# Varying an antibody interface with a response regulator domain

The target is a response regulatory domain-containing protein from Rhizobiaceae, and the sequence shown may be one domain of it. The site spans the face of a helix, a neighboring strand and nearby loops. The binder is an antibody Fv, with each chain numbered sequentially.

Target: MRILVVDREFLVAMEVEAVLAEALPCEVQIATPRNYAVELERARFNVIVIDSALIDAENGEAARRLRASGAGLVFTTLGFEDMAGMQGWDGITVVSKPFDDHHLVEAVKNAARV

Starting design: VH: QVQLVQSGAEVKKPGSSVKVSCKASGGTFGSLGLSWVRQAPGQGLEYLGYIVPDFDTTRYNQKFKGRVTITADKSTSTAYMELSSLRSEDTAVYYCARGTGNSQSSGQLQYWGQGTMVTVSS VL: DVVMTQSPLSLPVTLGQPASISCRSSQSPVDSSRHIYRYWFQQRPGQSPRRLIYKGSNRDSGVPDRFSGSGSGTDFTLKISRVEAEDVGVYYCMQRYRGLGTFGQGTKLEIK

Modelled complex:
């Protein structure tokens, strides 16, 4: 299972990698908001774990890119509003920061079953 | 294939600074940490710190915080380590090392440069 | 501050015999066990270090299967099932926590 983790904070991205690599047979690559689009052009991923703050409901560019990737999606968030789901993203699991390890792992496993 | 090529040997006086370069080729530069490690003659390995260029993140071994500065230039795929206020105890071979572009957990310190001898003498 | 204590520091071994090198971390596994990575390195005379083992027990490509890593909690072991002449060198354990590494003192393996 190949996983792309997108976050602006290195220690957050590294923590996501550590949790997933401990629990799953996977390869994790990390990227920033600035460069993840290039990484999506270079490789295919089974799951993308991405900070929900990078998704603008009125701007289609990030949403279009993620939907076109064919990967399962997991959103991470600091905001409790996003925990109820995000407009236009029905069925996509949202995981709060700081992470519950079990919730993060299960979200990724479920996203990979697509 | 990943390769790391370091700058040449240096002889420095106490109190001065040294800046060692490490040019990476092959693999992804920027999203994985590039580490600096040193080895004094006849001694063990000592970790200095790392940089993750894409995240503008540096972290240092506390022993060297304040004297070591690690930087990178993504356009040339080159990392730098600068050590200031040199003492004779800083005489060592300085290595850069990095991993693959696939994982932080499995990729650290997989590929090593050839080493740069820095000699501090009066 | 993490201290990595490696034992023995000098290890003379007869060709074909097993060797074992131990490493102990001063850091408690309860606080950070899922974020700690353990590594073993070999440094042959006059060469740069070479990674042998990553994530505690995974061999790097090209590392012979006579090398194995194991351990739990604060204690980790590198085993060589049958020592060969090419195994001469210094062996270092390293613990990585939140990206920062700490090396053991090194174990010099020599053929008796």
């Amino acid at each position: 299972m190949r996983i792309l983790v997108v976050d602006r904070e290195f220690l957050v991205a590294m923590e996501v990698e550590a949790v997933l690599a401990e629990a799953l047979p996977c390869e994790v690559q990390i990227a920033t908001p600035r460069n993840y689009a290039v990484e999506l052009e270079r490789a295919r991923f089974n799951v993308i774990v991405i900070d929900s703050a990078l998704i603008d409901a009125e701007n289609g560019e990030a949403a279009r890119r993620l939907r076109a990737s064919g990967a399962g999606l997991v959103f991470t968030t600091l905001g409790f509003e996003d925990m109820a789901g995000m407009q236009g993203w029905d069925g996509i699991t949202v995981v709060s920061k700081p992470f519950d390890d079990h919730h993060l792992v299960e979200a990724v496993k479920n996203a990979a079953r697509v | 294939q990943v390769q790391l090529v370091q700058s040449g040997a240096e002889v420095k006086k106490p109190g001065s600074s040294v800046k060692v370069s490490c040019k990476a080729s092959g693999g992804t530069f920027g999203s994985l940490g590039l580490s600096w490690v040193r080895q004094a003659p006849g001694q063990g390995l000592e970790y200095l710190g790392y940089i993750v260029p894409d995240f503008d993140t540096t972290r240092y071994n506390q022993k060297f915080k304040g004297r070591v500065t690690i930087t990178a230039d993504k356009s040339t795929s080159t990392a730098y380590m600068e050590l200031s206020s040199l003492r004779s105890e800083d005489t060592a071979v300085y290595y850069c090392a990095r991993g693959t572009g696939n994982s932080q957990s499995s990729g650290q310190l997989q590929y090593w440069g050839q080493g740069t001898m820095v000699t501090v003498s009066s | 501050d993490v201290v990595m204590t490696q034992s023995p520091l000098s290890l003379p071994v007869t060709l074909g015999q097993p060797a074992s090198i131990s490493c102990r971390s001063s850091q408690s596994p309860v606080d950070s066990s899922r974020h700690i990575y353990r590594y073993w390195f070999q440094q042959r005379p006059g060469q740069s270090p070479r990674r042998l083992i990553y994530k505690g027990s995974n061999r790097d490509s090209g590392v012979p299967d006579r090398f194995s890593g194991s351990g739990s909690g604060t204690d980790f072991t590198l085993k060589i099932s049958r020592v060969e002449a090419e195994d001469v060198g210094v062996y270092y354990c390293m613990q990585r926590y939140r990206g920062l590494g700490t090396f053991g003192q090194g174990t010099k393996l020599e053929i008796k």

All structures and binding effects described here are inferred by computation, not observed in experiments.

At the start, VH Y50, V52, F55 and T57 of CDR-H2 gather around target F10. In CDR-H3, VH S103, Q104 and S105 hydrogen bond to target E17, while CDR-L1 meets target E15 and D101. Each trial is compared with the parent, meaning the best design so far.

## CDR-L3 and the VH loops

Trial 1 introduces VL R98Q in CDR-L3. Our model suggests that it enhances recognition of the target. Arginine and glutamine both only graze target L11 and M14, but VL Y37 gains a contact with target A18. Removing a positive charge beside a hydrophobic patch may help VL settle against the helix. This variant becomes the parent.

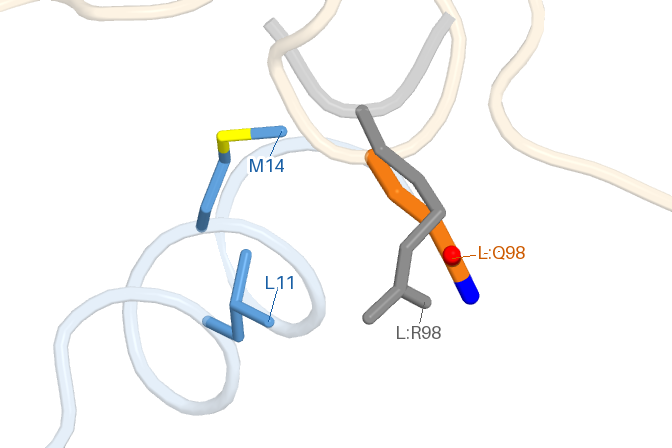
VL R98Q near target L11 and M14, with the old side chain in gray, the new one in orange and target residues in blue. Here and below, any dashes link polar atoms that lie close in one sampled model; the discussion ignores those that don't recur across predictions.

Trial 2 combines VH D54P and VH S105V, and the predicted outcome is a less stable complex. In CDR-H2, D54 hydrogen bonds to target N35, whereas proline merely brushes target T32 and N35. In CDR-H3, S105 bonds to target E17 through both backbone and side chain, whereas valine holds no lasting contact. VH F55 also loses touch with target A31. Either mutation could be responsible, and neither is kept.

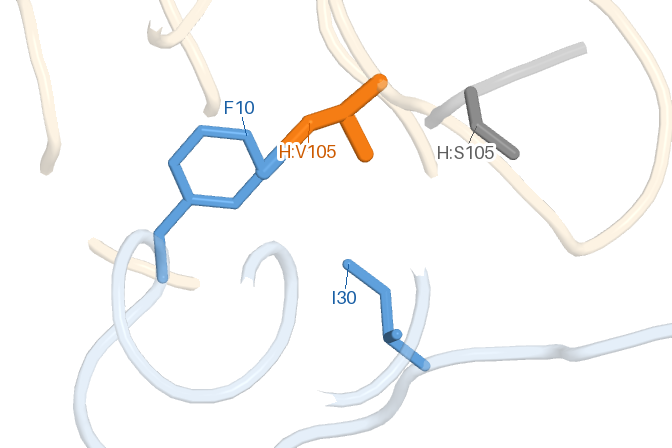
VH S105V with target F10 and I30, the old binder superimposed on the new pose.

Trial 3 makes VH N102F in CDR-H3, and computed binding is essentially unaltered. Like asparagine, phenylalanine rests against Q29 on the target strand, so the larger ring finds no additional partner. VH Q104 gains packing against target E17 without evident benefit, and the parent stays.

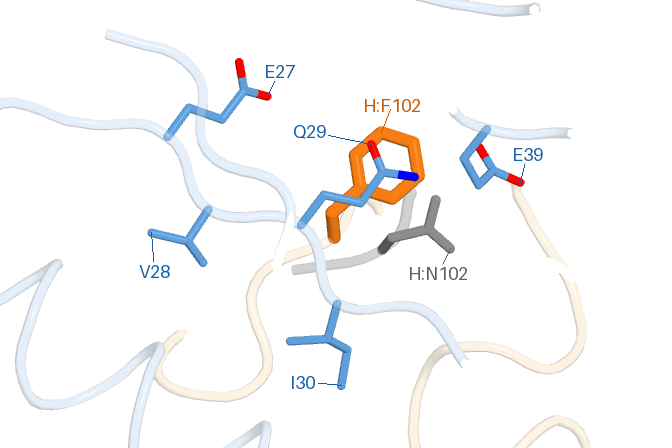
VH N102F beside target E27, V28, Q29 and I30.

Trial 4 tests VH S105Y, which our model suggests has little effect on recognition. Tyrosine keeps the backbone hydrogen bond and the packing at target E17. It gives up the serine's side-chain hydrogen bond and reaches target A21, one helical turn along. The gain and loss may offset each other, and the parent retains serine.

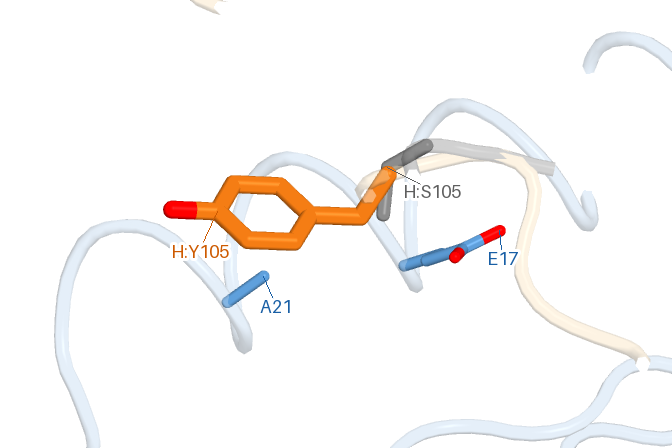
VH S105Y with target E17 and A21.

In trial 5, VL G99A is predicted to leave the complex about as stable as before. This CDR-L3 glycine scarcely reaches target M14, while alanine lies against both F10 and M14. A methyl group suits these nonpolar neighbors, but the extra contact is apparently too modest to matter. It is not carried forward.

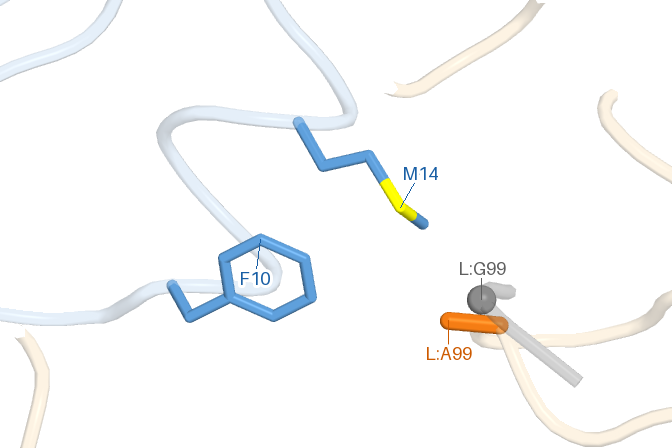
VL G99A next to target F10 and M14.

## CDR-H3 and the target strand

For VH N102L in trial 6, computed binding is about the same as the parent's. Leucine keeps the asparagine's contact with target Q29 and adds target E27. Elsewhere, VH F55 reaches target A13, and VH D56 forms a salt bridge with target R34. Additional contacts do not necessarily make a better design, and the parent stands.

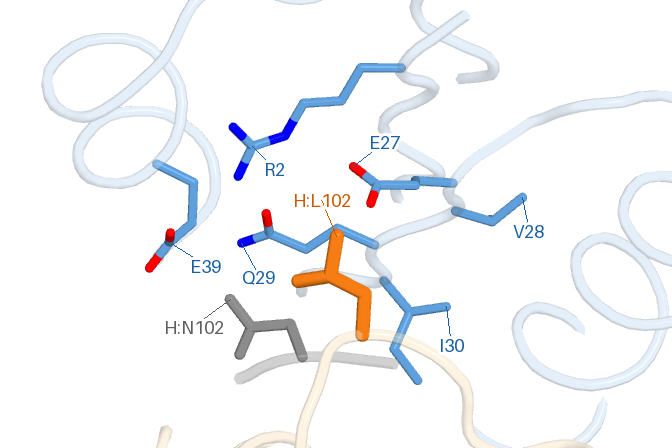
VH N102L with target R2 and the stretch from E27 to I30.

Trial 7 makes VH N102S, and our model suggests that recognition is largely unaffected. Serine still touches target Q29, although VH S105 loses its side-chain hydrogen bond to target E17 and VL Y37 leaves target A18. The similar results for asparagine, phenylalanine, leucine and serine imply that contact with Q29 is not chemically selective. The parent is unchanged.

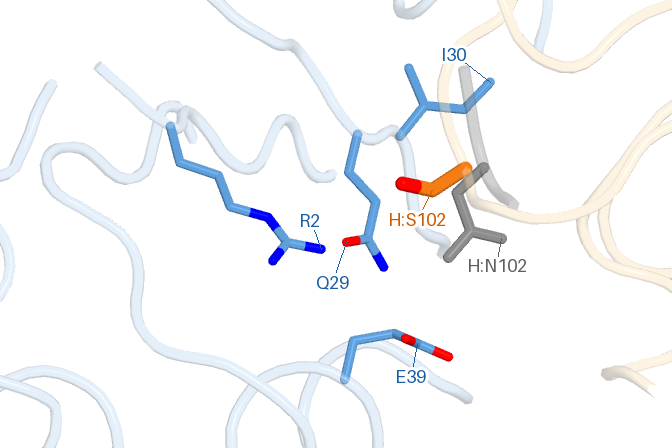
VH N102S with target R2, Q29, I30 and E39.

Trial 8 pairs VH N102W with VH S105I, and the predicted outcome is a more stable complex. Where asparagine meets only target Q29, tryptophan spreads across R2, E27, V28 and Q29. Isoleucine exchanges the serine's hydrogen bonding at target E17 for packing against both E17 and A18.

A broad indole ring can cover the aliphatic portions of long polar side chains, and isoleucine suits the small nonpolar surface of an alanine. Both are plausible contributions, but this trial cannot separate them. The double mutant becomes the parent.

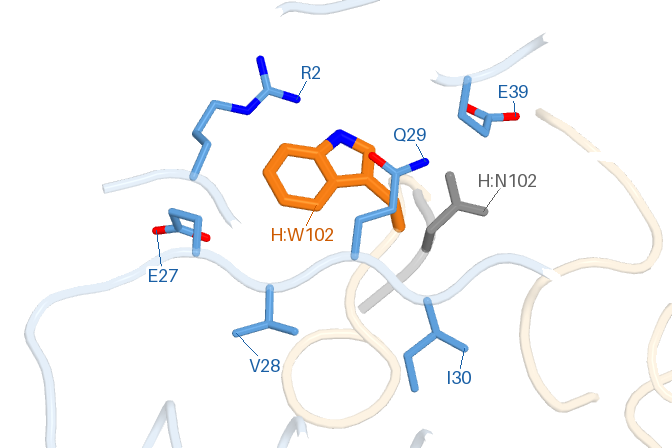
VH N102W beside target R2, E27, V28 and Q29.

## The VH contacts at target F10 and E17

Trial 9 makes VH F55L in CDR-H2, and computed binding is far weaker. The parent's phenylalanine lies against target R8, E9 and F10 as well as I30, A31 and T32, bridging two segments of the chain. The leucine variant cannot be placed reliably on the target, so its contacts are unknown. A smaller, branched side chain probably cannot span this surface as the flat ring does. F55 stays.

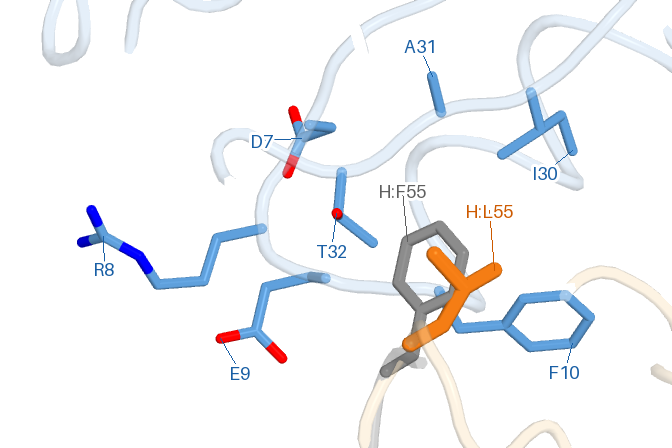
VH F55L superimposed on the parent's pose, with target D7 to F10 and I30 to T32.

Trial 10 introduces VH S103H in CDR-H3, which our model suggests greatly hinders recognition. Serine hydrogen bonds to target E17. Histidine instead lies against target E27 and bonds to the backbone of target V28. The likely reading is that a small hydroxyl fits beside the E17 carboxylate, and that contacts with the strand cannot replace it. The mutation is discarded.

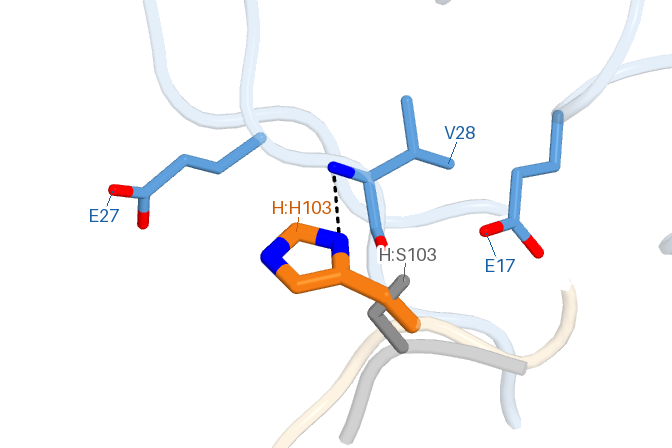
VH S103H with target E17, E27 and V28.

Trial 11 is the reversion VH I105S, which is predicted to destabilize the complex. Serine recovers its hydrogen bonds to target E17 but gives up the isoleucine's packing against E17 and A18. VL Y37 also loses a hydrogen bond to the backbone of target A18, while VH F55 gains contact with target A13.

Because VH W102 is still present, this comparison isolates position 105. Isoleucine makes its own contribution in this background, perhaps because covering the helix is worth more than hydrogen bonds for which water competes. The parent keeps I105.

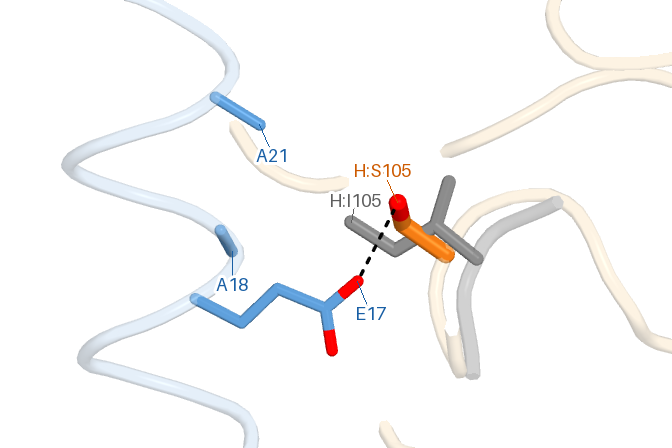
VH I105S with target E17, A18 and A21.

## The VL loops and the target helix

For VL R96S in trial 12, computed binding is tighter. This CDR-L3 arginine only skims target M14, and serine makes no persistent target contact. Elsewhere, VH R59 comes against target L11 and VH D56 forms a salt bridge with target R34. The benefit therefore seems indirect. As in trial 1, removing a bulky charge with no partner on the target may let the surrounding loops fit better. This variant is the new parent.

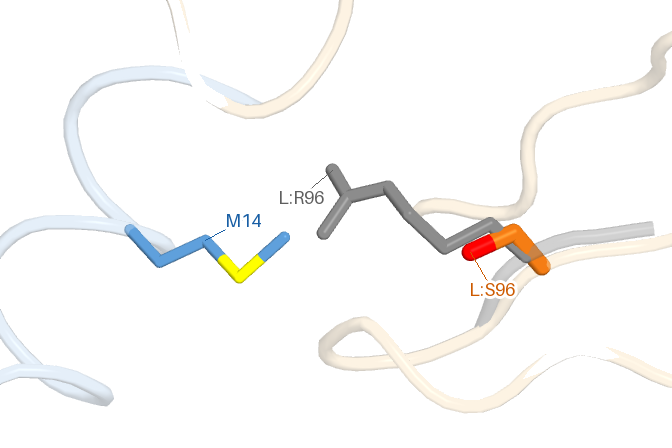
VL R96S near target M14.

Trial 13 makes VL Y37Q in CDR-L1, and our model suggests that it enhances recognition. Tyrosine rests against target A18 and hydrogen bonds to its backbone, whereas glutamine hardly reaches it. The salt bridge from VH D56 to target R34 also disappears, as does the contact of VH Q104 with target I30. These losses do not explain the improvement. The mutation joins the parent.

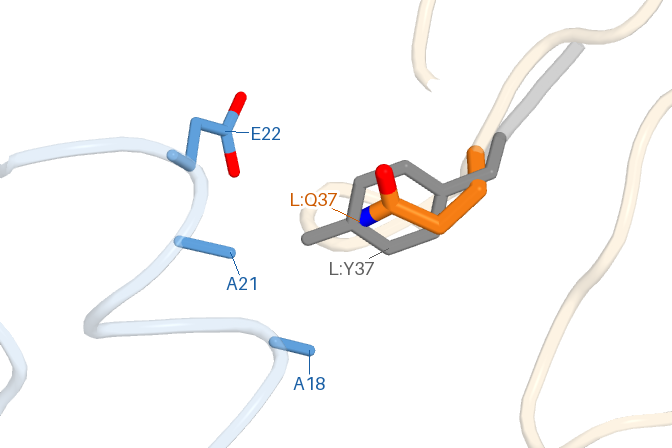
VL Y37Q with target A18, A21 and E22.

## CDR-H3 between helix and strand

Trial 14 tests VH S103F, and the predicted outcome is a much less stable complex. Phenylalanine has no hydroxyl with which to reproduce the serine's bond to target E17, and it lies against target E27 and V28 instead. As with histidine, a ring on the strand appears to be a poor exchange for that bond. Serine is retained.

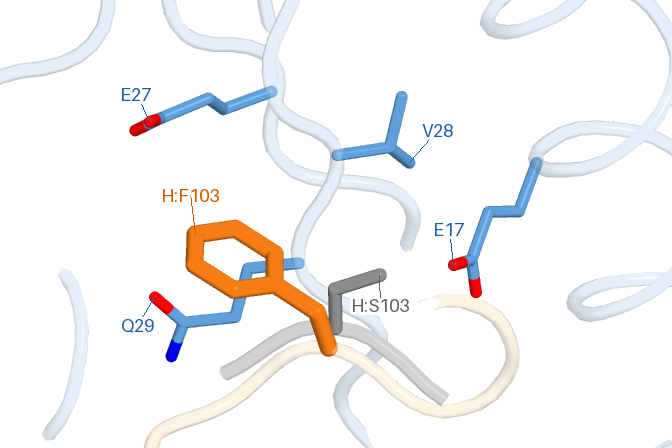
VH S103F with target E17, E27, V28 and Q29.

For VH I105L in trial 15, computed binding is essentially unaltered. In the current parent, isoleucine makes a backbone hydrogen bond to target E17 and packs against E17 and A18. Leucine does the same, which suggests that the exact branching matters little between these two similarly sized side chains. The parent keeps isoleucine.

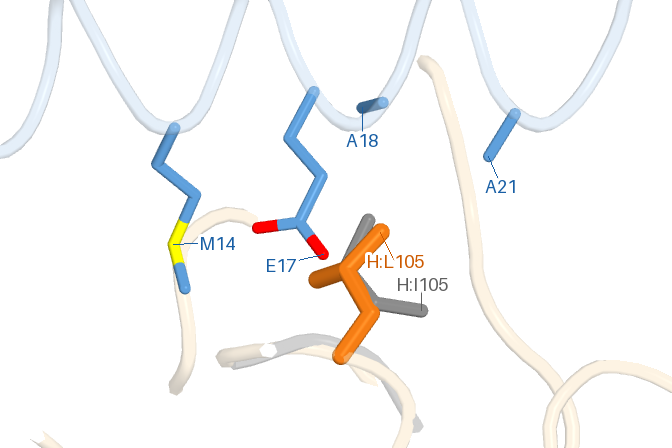
VH I105L with target M14, E17, A18 and A21.

Trial 16 introduces VH S103Y, which our model suggests severely hinders recognition. Tyrosine loses the serine's bond to target E17 and settles against target E27 and V28. A new contact between VH I105 and target M14 does not compensate. A hydroxyl alone is evidently insufficient, presumably because the long aromatic side chain cannot position it at E17. The parent stays.

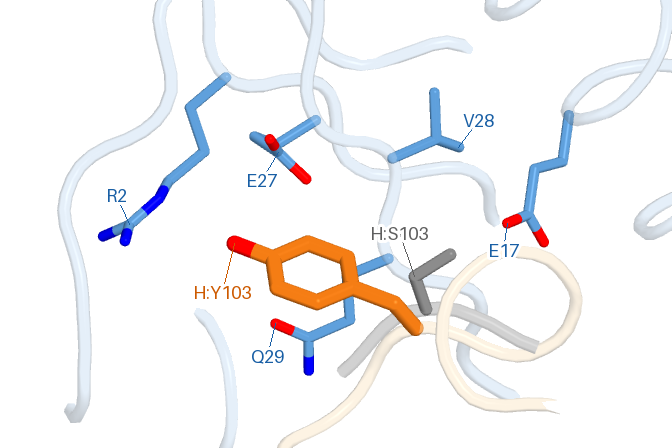
VH S103Y with target R2, E17, E27, V28 and Q29.

## The interface as a whole

The best design of the series comes from trial 13. It carries VH N102W and S105I together with VL Y37Q, R96S and R98Q. It is predicted to bind far better than the starting design, and its interface is modelled with confidence.

Final design: VH: QVQLVQSGAEVKKPGSSVKVSCKASGGTFGSLGLSWVRQAPGQGLEYLGYIVPDFDTTRYNQKFKGRVTITADKSTSTAYMELSSLRSEDTAVYYCARGTGWSQISGQLQYWGQGTMVTVSS VL: DVVMTQSPLSLPVTLGQPASISCRSSQSPVDSSRHIQRYWFQQRPGQSPRRLIYKGSNRDSGVPDRFSGSGSGTDFTLKISRVEAEDVGVYYCMQSYQGLGTFGQGTKLEIK

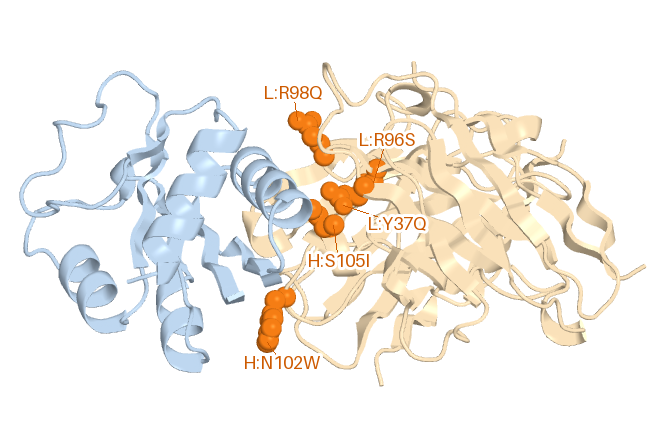
The whole final complex, with the target in pale blue, the binder in pale orange and side chains that differ from the start as orange spheres.

The predictions favor a binder built around target F10 and E17. VH Y50, V52, F55, T57 and Q104 surround F10, with an aromatic ring preferred at VH 55, where it also reaches target I30 and T32. Target E17 calls for a small hydrogen bond donor, serine, at VH 103, supported by backbone bonds from VH 104 and 105. Isoleucine or leucine at VH 105 covers target E17 and A18. VH 102 tolerates varied side chains at target Q29, and tryptophan is favored there in combination with I105.

In VL, H35 contacts target A18 and V19 and hydrogen bonds to target E22 and D101, although no trial varies it. The predictions prefer smaller, neutral polar residues nearby: glutamine at VL 37 and 98, and serine at VL 96. They argue against arginine at VL 96 or 98 and, most strongly, against leucine at VH 55 or a bulky ring at VH 103.